The target is a DUF2642 domain-containing protein from Virgibacillus, or possibly one domain of it. The binding site spans strand residues, including Gly15, Ser16, Asp17, Glu19, Leu26 and Glu28, and a loop running from Asp43 to Gln50.

Target sequence: MFQINLFAELLTRIGSDAEIATDNNLIEGTLLKVTSQLIIVNDNSGYGPQEIYIAFNAINFVRFS

Starting antibody Fv: VH: QVQLVQSGAEVKKPGSSVKVSCKASGGSISRDYVSWVRQAPGQGLEWMGWILLIVDKINYAQKFQGRVIITADESSNTAYMELNSLKSEDTAVYYCAKKGYVKPAPGSRPGSASGWIWGQGTMVTVSS VL: DIVLTQTPLSLPVSLGDQASISCRSSQSLLRMSGTSSLHWYLQKPGQSPKLLIYKASYRLSGVPDRFSGSGSGTDFTLKISRVEAEDLGVYFCSQDFHNSRLTFGAGTKLELK

Predicted starting complex, target first:
């Protein structure tokens, strides 16, 4: 199942830089935390909150560099 | 706004170790990468590794794997780099650099305003 | 690791000249956002590197507008429209594309003729 596979992948990637696509946003930053309900990304943009909370079910895809 | 202040110059003998400190002010060292980079006299820059303290993750350059130890202490807002088994080739200025917000010029519209902010450097001289 | 190749390695100029420095990456540095993870530094003698341009083209506050960066993906250029004495030193490109692992170009020494 896509969501279960994504959850497992995200858990292995804590502390990695990621590019995360949602319906309305493309978020770049460092993956800090993964739960069953959300992820937390350290957004280095300087324009908004340093930590971005993304609902797990809002994630369309993730790219790890 | 963020400043990194490093410990003072050191003179070491071959085979010994050195531990350089990097104290941050105006921002936490725990939530963003803190890298160590060295520069031998007249040479280019060489990345040694980073620490991301908030997730207890460390990443070393392969050249330094096994000789370098990077640590950090959140309560003192200080990162450390220890280099063991020193050789004369390790004579260099050692820099810490923290990833974080950098202020763009007026009229600049970046999607991300993140860059590396550097300490003043620590000269380590390895000689007999 | 990603190799950055700078040219030229030495760039003799007269004050007031235009200067142009190239950095080529062995791999694409292009992000999904359309920005590139390529940064430019100036290091003056006895000083730490100072960031001038981040993400290929974005100038930092306090950096004069005679500095400009361009390029995307693999090929990048730093230009100085009128060189001043304070601009002399060594220019490095740097990348942090893969998990913030840094590599650097060999440097370009901007010096008086």
């Amino acid at each position: 199942m896509f969501q279960i596979n994504l959850f497992a992948e995200l858990l292995t990637r804590i502390g990695s830089d990621a590019e995360i696509a949602t319906d309305n946003n493309l978020i770049e930053g460092t993956l800090l935390k993964v739960t069953s309900q959300l992820i937390i990304v350290n957004d280095n943009s300087g324009y908004g909150p340093q930590e971005i909370y993304i609902a797990f079910n809002a994630i369309n895809f993730v790219r790890f560099s | 706004q963020v400043q990194l202040v490093q410990s003072g110059a050191e003179v070491k003998k071959p085979g010994s170790s050195v531990k350089v400190s990097c104290k941050a002010s105006g921002g936490s060292i725990s939530r963003d990468y803190v890298s160590w980079v060295r520069q031998a006299p007249g040479q280019g820059l060489e990345w040694m590794g980073w620490i991301l303290l908030i997730v207890d993750k460390i990443n070393y350059a392969q050249k330094f794997q096994g000789r370098v130890i990077i640590t950090a202490d959140e309560s003192s807002n200080t990162a450390y780099m220890e280099l063991n088994s020193l050789k004369s080739e390790d004579t260099a200025v050692y820099y810490c650099a923290k990833k974080g917000y950098v202020k763009p010029a007026p009229g600049s519209r970046p999607g991300s305003a993140s860059g590396w902010i550097w300490g003043q450097g620590t000269m380590v001289t390895v000689s007999s | 690791d990603i190799v950055l190749t700078q040219t030229p390695l030495s760039l003799p100029v007269s004050l007031g000249d235009q200067a142009s420095i190239s950095c080529r990456s062995s791999q694409s540095l292009l992000r999904m956002s359309g920005t590139s993870s390529l940064h430019w530094y100036l290091q003056k003698p006895g000083q730490s590197p100072k960031l001038l341009i981040y993400k290929a083209s974005y100038r930092l506050s306090g950096v004069p507008d005679r500095f400009s960066g361009s390029g995307s993906g693999t090929d990048f250029t730093l230009k100085i429209s009128r060189v001043e004495a304070e601009d002399l030193g060594v220019y490095f490109c740097s990348q942090d594309f893969h998990n913030s692992r840094l590599t650097f170009g060999a440097g370009t020494k901007l010096e008086l003729k």

Every structure and outcome here is a computed prediction, and none comes from an experiment. Numbering is sequential along each chain. Antibody residues are marked heavy or light, and unmarked residues belong to the target. Each trial modifies the reference, the best design so far.

## Trial 1

Heavy Tyr33, in CDR-H1, hydrogen-bonds to Asp17 and the Gly15 backbone and rests against Asp17 and Thr30. Heavy Ser112, in CDR-H3, grazes Ser45. What does heavy Y33P/S112T do?

Result: Predicted binding is about the same, so the reference stays. Proline gives up the tyrosine's contacts, while threonine settles against Asp43 and Ser45. The gain may offset the loss, but the pair cannot be separated.

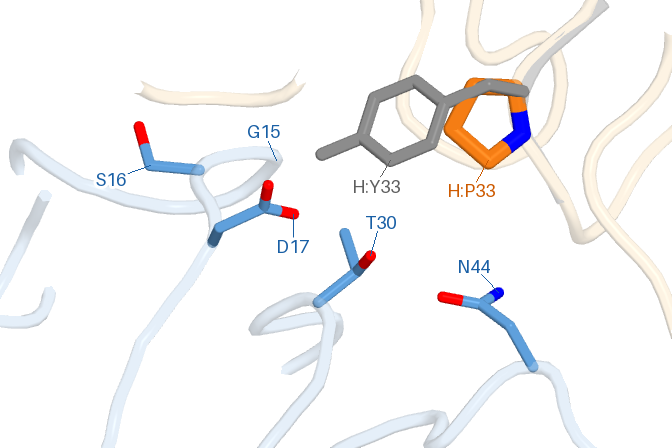
Heavy Y33P near Gly15, Asp17 and Thr30, with the old side chain gray, the new one orange and target residues blue. Only one of the repeated predictions is pictured each time, with dashes for its possible hydrogen bonds; the discussion ignores those that don't recur across predictions.

## Trial 2

Heavy Ser114, in CDR-H3, lies against Asn44. Light Arg31, in CDR-L1, forms a salt bridge with Glu19 and a hydrogen bond with Ser65. How does heavy S114R/light R31Q fare?

Result: The pair is predicted to impair binding severely and is dropped. No reliable complex emerges. Glutamine cannot form the salt bridge and arginine may crowd the target loop, so either could be responsible.

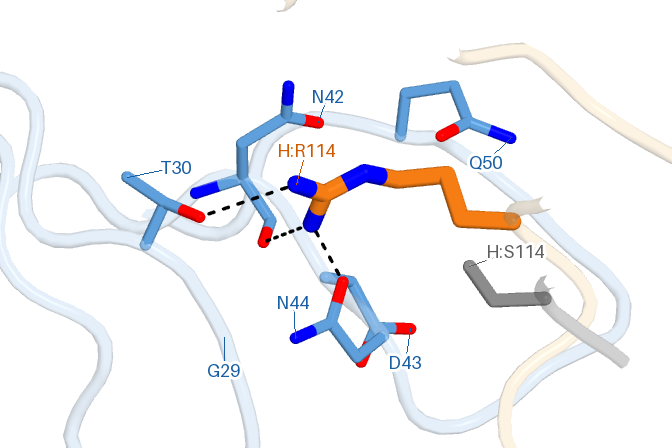
Heavy S114R beside Asn42, Asp43, Asn44 and Gln50.

## Trial 3

Heavy Tyr101, in CDR-H3, contacts Gly46. Light Asn99, in CDR-L3, touches Ser16 and hydrogen-bonds to the Asp17 backbone. What follows from heavy Y101R/light N99D?

Result: These changes are predicted to improve binding greatly, and both enter the reference. Arginine hydrogen-bonds to the backbone of Asp43 and Gly48 and lies along Asn44 and Gln50. Aspartate keeps the old contacts and adds a hydrogen bond to Ser16, though its charge sits close to Asp17. Elsewhere, heavy Ser112 gains a backbone bond to Gly46, and light Arg31 reaches Glu28. Arginine's hydrogen-bond donors plausibly suit the loop's carbonyls, but neither change is tested alone.

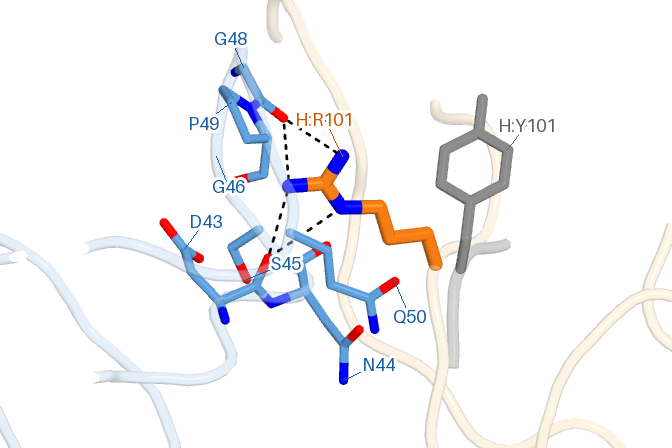
Heavy Y101R with Asp43, Asn44, Gly46, Gly48 and Gln50.

## Trial 4

Heavy Ser114 still sits against Asn44. What happens when heavy S114V replaces its hydroxyl with a branched, nonpolar side chain?

Result: Valine is predicted to impair binding, so serine stays. The Asn44 contact survives, but heavy Asp32 and heavy Arg101 lose theirs with that residue. Heavy Arg101 also trades its backbone bond to Asp43 for a salt bridge. These mixed shifts do not clearly explain the decline.

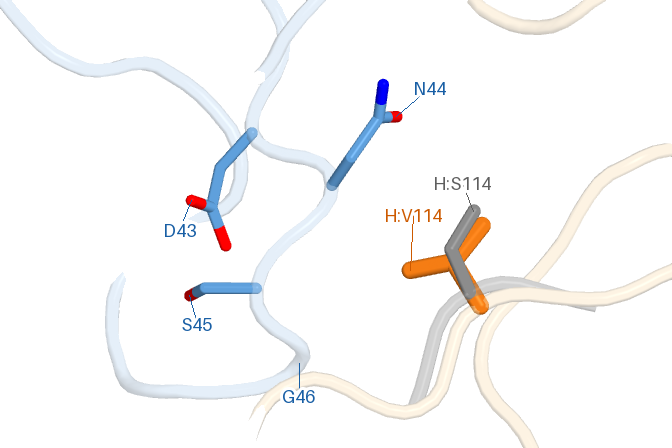
Heavy S114V next to Asp43, Asn44, Ser45 and Gly46.

## Trial 5

Heavy Asp32, in CDR-H1, hydrogen-bonds to Asn42, Asn44 and Gln50. What is the effect of heavy D32N, which keeps the shape and removes the charge?

Result: The change is predicted to impair binding and is discarded. Asparagine only brushes those partners, and heavy Arg101 loses contacts with Asp43 and Asn44. A carboxylate probably accepts hydrogen bonds from this cluster of amides better than another amide can.

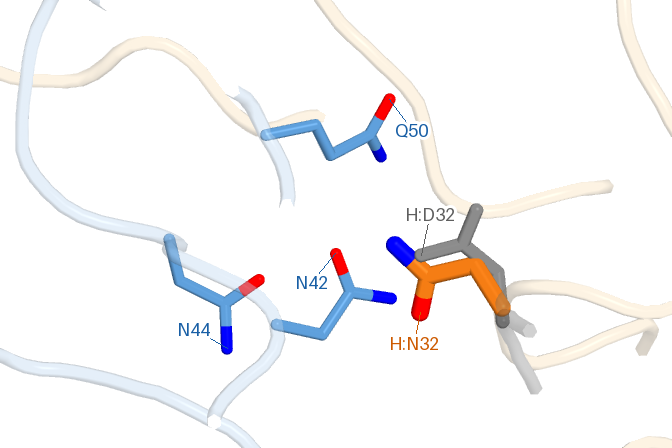
Heavy D32N facing Asn42, Asn44 and Gln50.

## Trial 6

In CDR-H3, heavy Gly100 makes marginal contact with Asn44, and heavy Pro110 leans on Tyr47. How does the design respond to heavy G100F/P110K?

Result: Binding is predicted to be essentially unchanged, and the reference stands. Neither new side chain touches the target consistently. Heavy Arg101 picks up Thr30 and Asn42 while losing its Asp43 backbone bond. The Tyr47 contact appears dispensable, at least in this combination.

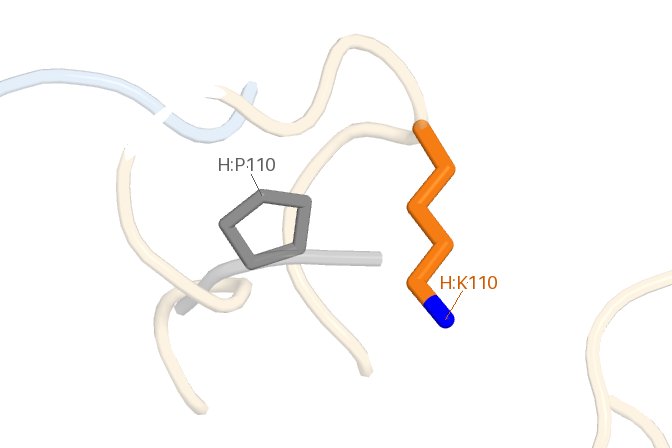
Heavy P110K, with the old binder laid onto the new pose and no target residue close enough to draw.

## Trial 7

Light Arg31 now forms salt bridges with Glu19 and Glu28 and hydrogen-bonds to Ser65, while heavy Gly100 skims Asn44. What comes of heavy G100K/light R31S?

Result: Together they are predicted to impair binding sharply, and neither is kept. Lysine also only skims Asn44. Serine, short and neutral, forms no salt bridges, although light Ser33 picks up a hydrogen bond to Glu28. The lost charge pairing is a likely cause, but the lysine may contribute.

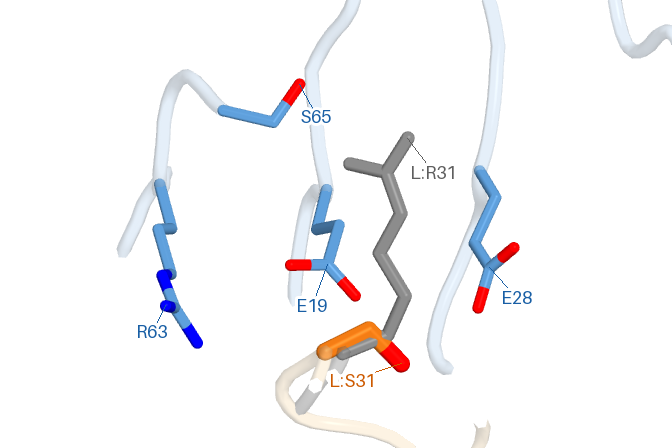
Light R31S near Glu19, Glu28, Arg63 and Ser65.

## Trial 8

Heavy Tyr33 retains its contacts with Gly15, Asp17 and Thr30. What does heavy Y33V do on its own?

Result: This substitution is predicted to impair binding and is set aside. Valine makes no lasting target contact, and a new salt bridge from heavy Lys99 to Asp17 does not make up the difference. Lost hydrogen bonds probably matter. Proline also loses them in trial 1, but there the accompanying threonine may compensate.

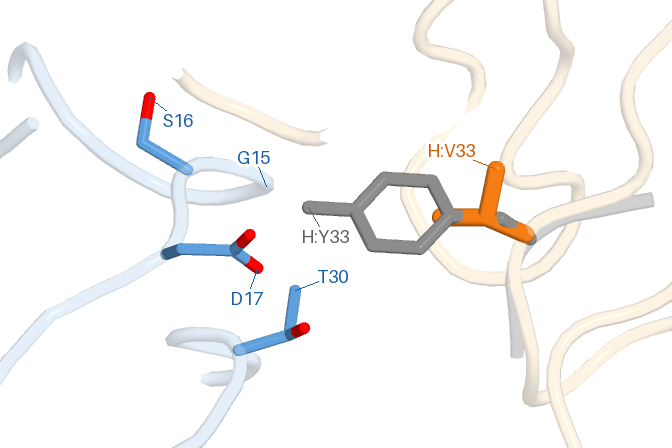
Heavy Y33V beside Gly15, Ser16, Asp17 and Thr30.

## Trial 9

Light Ser33, in CDR-L1, makes only glancing contact with Glu19 and Leu26. How does light S33P affect the complex?

Result: Proline is predicted to impair binding, so the reference holds. It fits against Leu26, but light His98 loses its packing with Ser65, and the backbone bond between heavy Ser112 and Gly46 disappears. Added contact here may shift the antibody at a cost elsewhere.

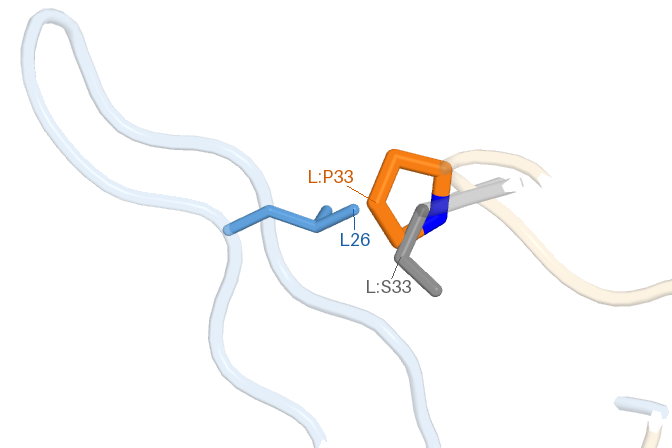
Light S33P alongside Leu26.

## Trial 10

Light Met32, in CDR-L1, nestles among Glu19, Leu26, Phe61 and Arg63, with a backbone hydrogen bond to Glu19. Heavy Ser114 touches Asn44. Where does heavy S114I/light M32L lead?

Result: The prediction shows little difference in binding, and the pair is not adopted. Leucine reproduces methionine's contacts, suggesting that this patch accepts either hydrophobic side chain. Isoleucine disturbs the loop contacts much as valine does in trial 4, but also reaches Ser45 and Gly46. That reach, or the leucine, may balance the cost.

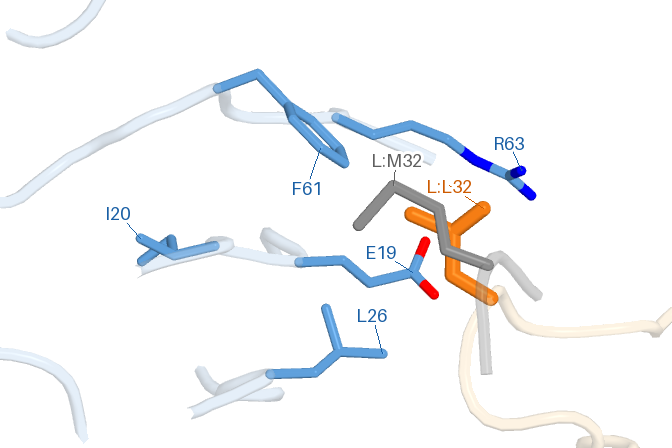
Light M32L among Glu19, Leu26, Phe61 and Arg63.

## Trial 11

Heavy Pro110 rests on Tyr47. Light Asp99 hydrogen-bonds to Ser16 and the Asp17 backbone, close to Asp17's negative charge. What should we expect from heavy P110I/light D99R?

Result: The combination is predicted to impair binding drastically and is dropped. With no dependable pose, the cause is uncertain. Heavy Pro110 can be replaced in trial 6, which points tentatively to the arginine: its charge complements Asp17, but it may be too long for the space.

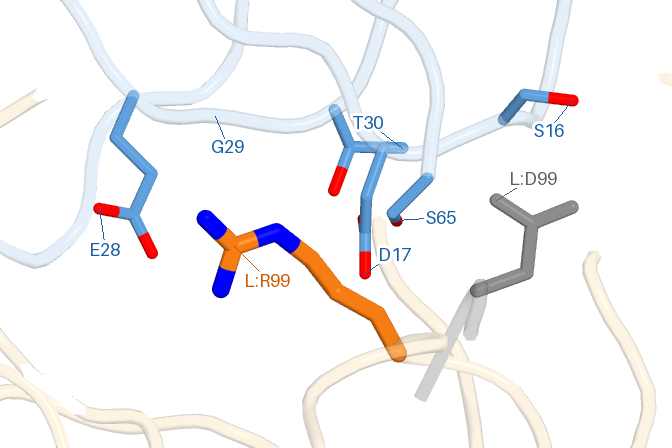
Light D99R near Ser16, Asp17 and Glu28, with the variant laid onto the earlier design's pose.

## Trial 12

Heavy Leu52, in CDR-H2, lies against Gly15. What is the consequence of heavy L52P?

Result: This single change is predicted to impair binding severely, and leucine stays. The complex cannot be modelled with confidence. Proline restricts the backbone and lacks an amide hydrogen, so it may distort CDR-H2 as well as removing the leucine's contact.

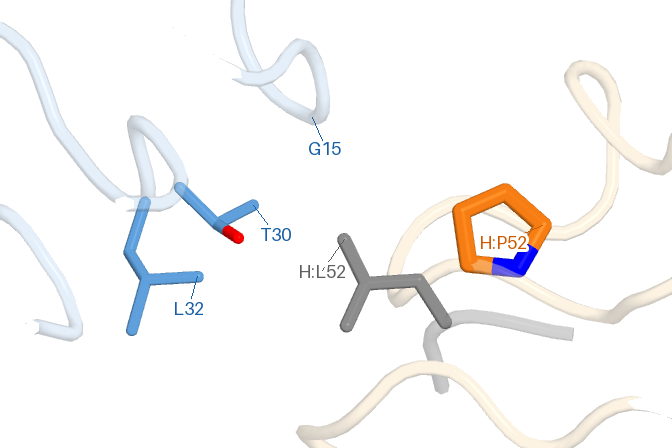
Heavy L52P near Gly15, Thr30 and Leu32, with the variant laid onto the earlier design's pose.

## Trial 13

Light Arg31 engages Glu19, Glu28 and Ser65. How does light R31Y, with its neutral aromatic ring, compare?

Result: Tyrosine is predicted to impair binding greatly and is not retained. No convincing pose is found. Because this change is made alone, it supports the suspicion from trials 2 and 7 that the glutamates favor a long, positively charged partner.

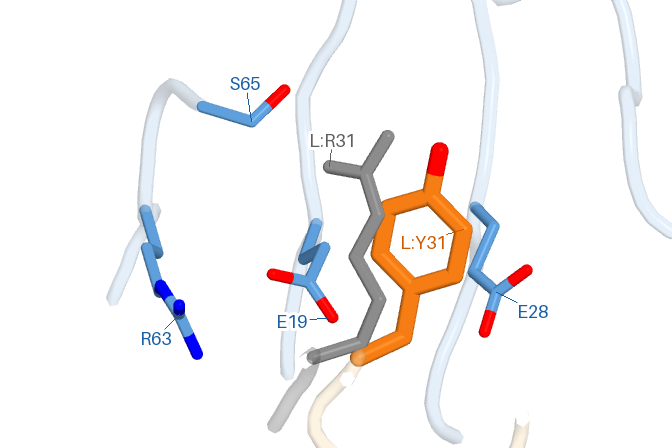
Light R31Y with Glu19, Glu28, Arg63 and Ser65.

## Trial 14

Heavy Lys57, in CDR-H2, contacts Gly15, and light Ser33 brushes Glu19 and Leu26. What does heavy K57N/light S33Y bring?

Result: The two changes are predicted to impair binding, leaving the reference in place. The shorter asparagine scarcely reaches Gly15. Tyrosine meets Leu26 and, as with proline in trial 9, the bond from heavy Ser112 to Gly46 is lost. Light Asp99 also loses its Ser16 hydrogen bond. Either change could account for the decline.

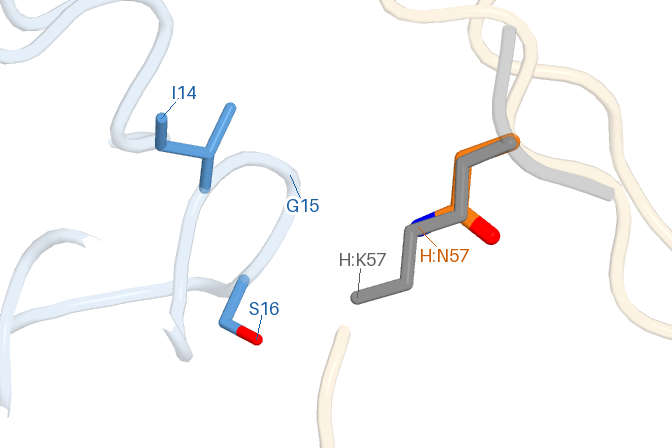
Heavy K57N beside Ile14, Gly15 and Ser16.

## Trial 15

Light Ser100, in CDR-L3, hydrogen-bonds to Asp17 through both backbone and side chain. What happens with light S100Y?

Result: The change is predicted to impair binding markedly, so serine remains. Tyrosine presses against Asp17 and hydrogen-bonds to Asn44, but the serine's bonds vanish, and heavy Tyr33 loses Asp17 too. The ring probably crowds a spot suited to a small hydroxyl.

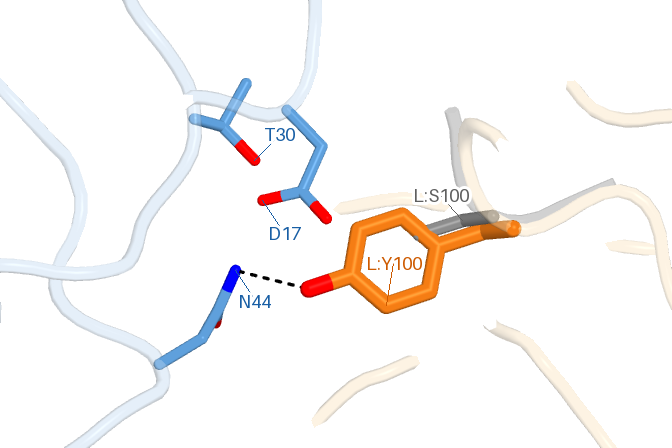
Light S100Y with Asp17, Thr30 and Asn44.

## Trial 16

Heavy Asp32 bonds to the amide cluster of Asn42, Asn44 and Gln50. What does reversing its charge with heavy D32R do?

Result: Arginine is predicted to impair binding and is discarded. It keeps a hydrogen bond only to Asn44, and heavy Arg101 again loses contacts with Asp43 and Asn44. Taken with trial 5, this suggests that the position favors a short, negatively charged acceptor.

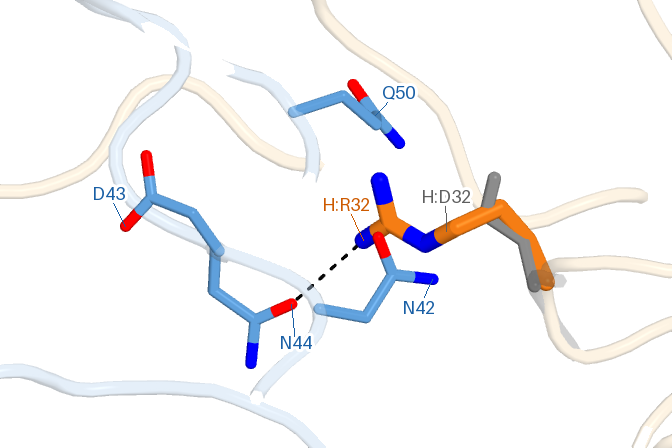
Heavy D32R near Asn42, Asp43, Asn44 and Gln50.

## Trial 17

Heavy Tyr33 hydrogen-bonds to Asp17 and the Gly15 backbone and touches Thr30. How does heavy Y33K fare?

Result: Lysine is predicted to improve binding and joins the reference. It preserves the Gly15 bond and forms a salt bridge with Asp17. Heavy Lys57 gains a hydrogen bond to Ser16, while light Asp99 loses its own. Unlike proline or valine, lysine can reach and donate to these partners, and its charge probably suits Asp17 better than a tyrosine hydroxyl does.

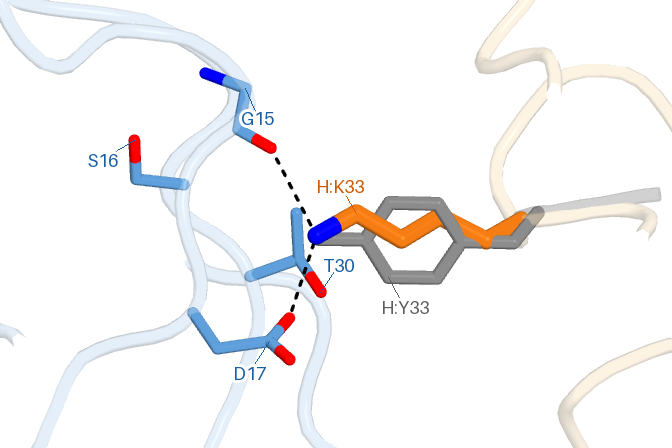
Heavy Y33K beside Gly15, Ser16, Asp17 and Thr30.

## What the predictions favor

The best design carries heavy Y33K/Y101R and light N99D. It is predicted to bind far better than the starting antibody, with moderate confidence in the modelled interface.

Final design: VH: QVQLVQSGAEVKKPGSSVKVSCKASGGSISRDKVSWVRQAPGQGLEWMGWILLIVDKINYAQKFQGRVIITADESSNTAYMELNSLKSEDTAVYYCAKKGRVKPAPGSRPGSASGWIWGQGTMVTVSS VL: DIVLTQTPLSLPVSLGDQASISCRSSQSLLRMSGTSSLHWYLQKPGQSPKLLIYKASYRLSGVPDRFSGSGSGTDFTLKISRVEAEDLGVYFCSQDFHDSRLTFGAGTKLELK

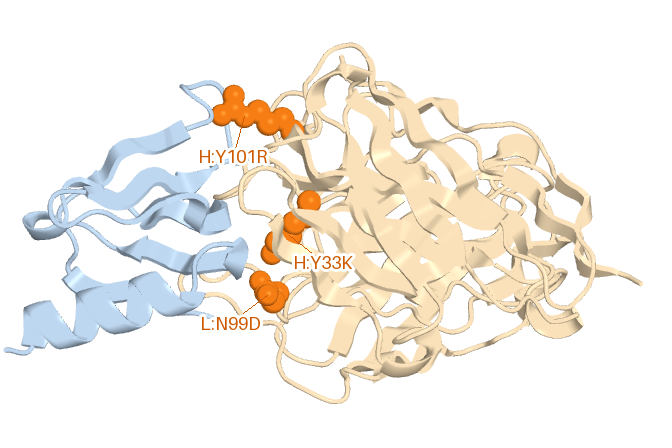
The final complex, with the target pale blue, the binder pale orange and side chains that differ from the start as orange spheres.

Along the target's strands, the predictions favor well-placed positive charges: heavy Lys33 at Asp17 and light Arg31 at Glu19. Salt bridges from heavy Lys99 to Asp17, light Lys55 to Glu28 and heavy Arg31 to Glu51 accompany them, though no trial changes those residues. Asp17 also appears to want the small hydroxyl of light Ser100.

At the target's loop, the favored partners are an acceptor for the side-chain amides, heavy Asp32, and a donor for the backbone, heavy Arg101, whose benefit is seen only together with light Asp99. Hydrophobic contact comes from heavy Leu52 at Gly15 and from methionine, or apparently leucine, at light position 32 against Leu26 and Phe61.

The predictions argue against neutralizing light Arg31, removing the negative charge of heavy Asp32, enlarging light Ser100 to tyrosine, placing proline at heavy 52 or light 33, and placing valine at heavy 33 or 114. Extra packing or charge seems useful only when the surrounding hydrogen-bond network largely survives.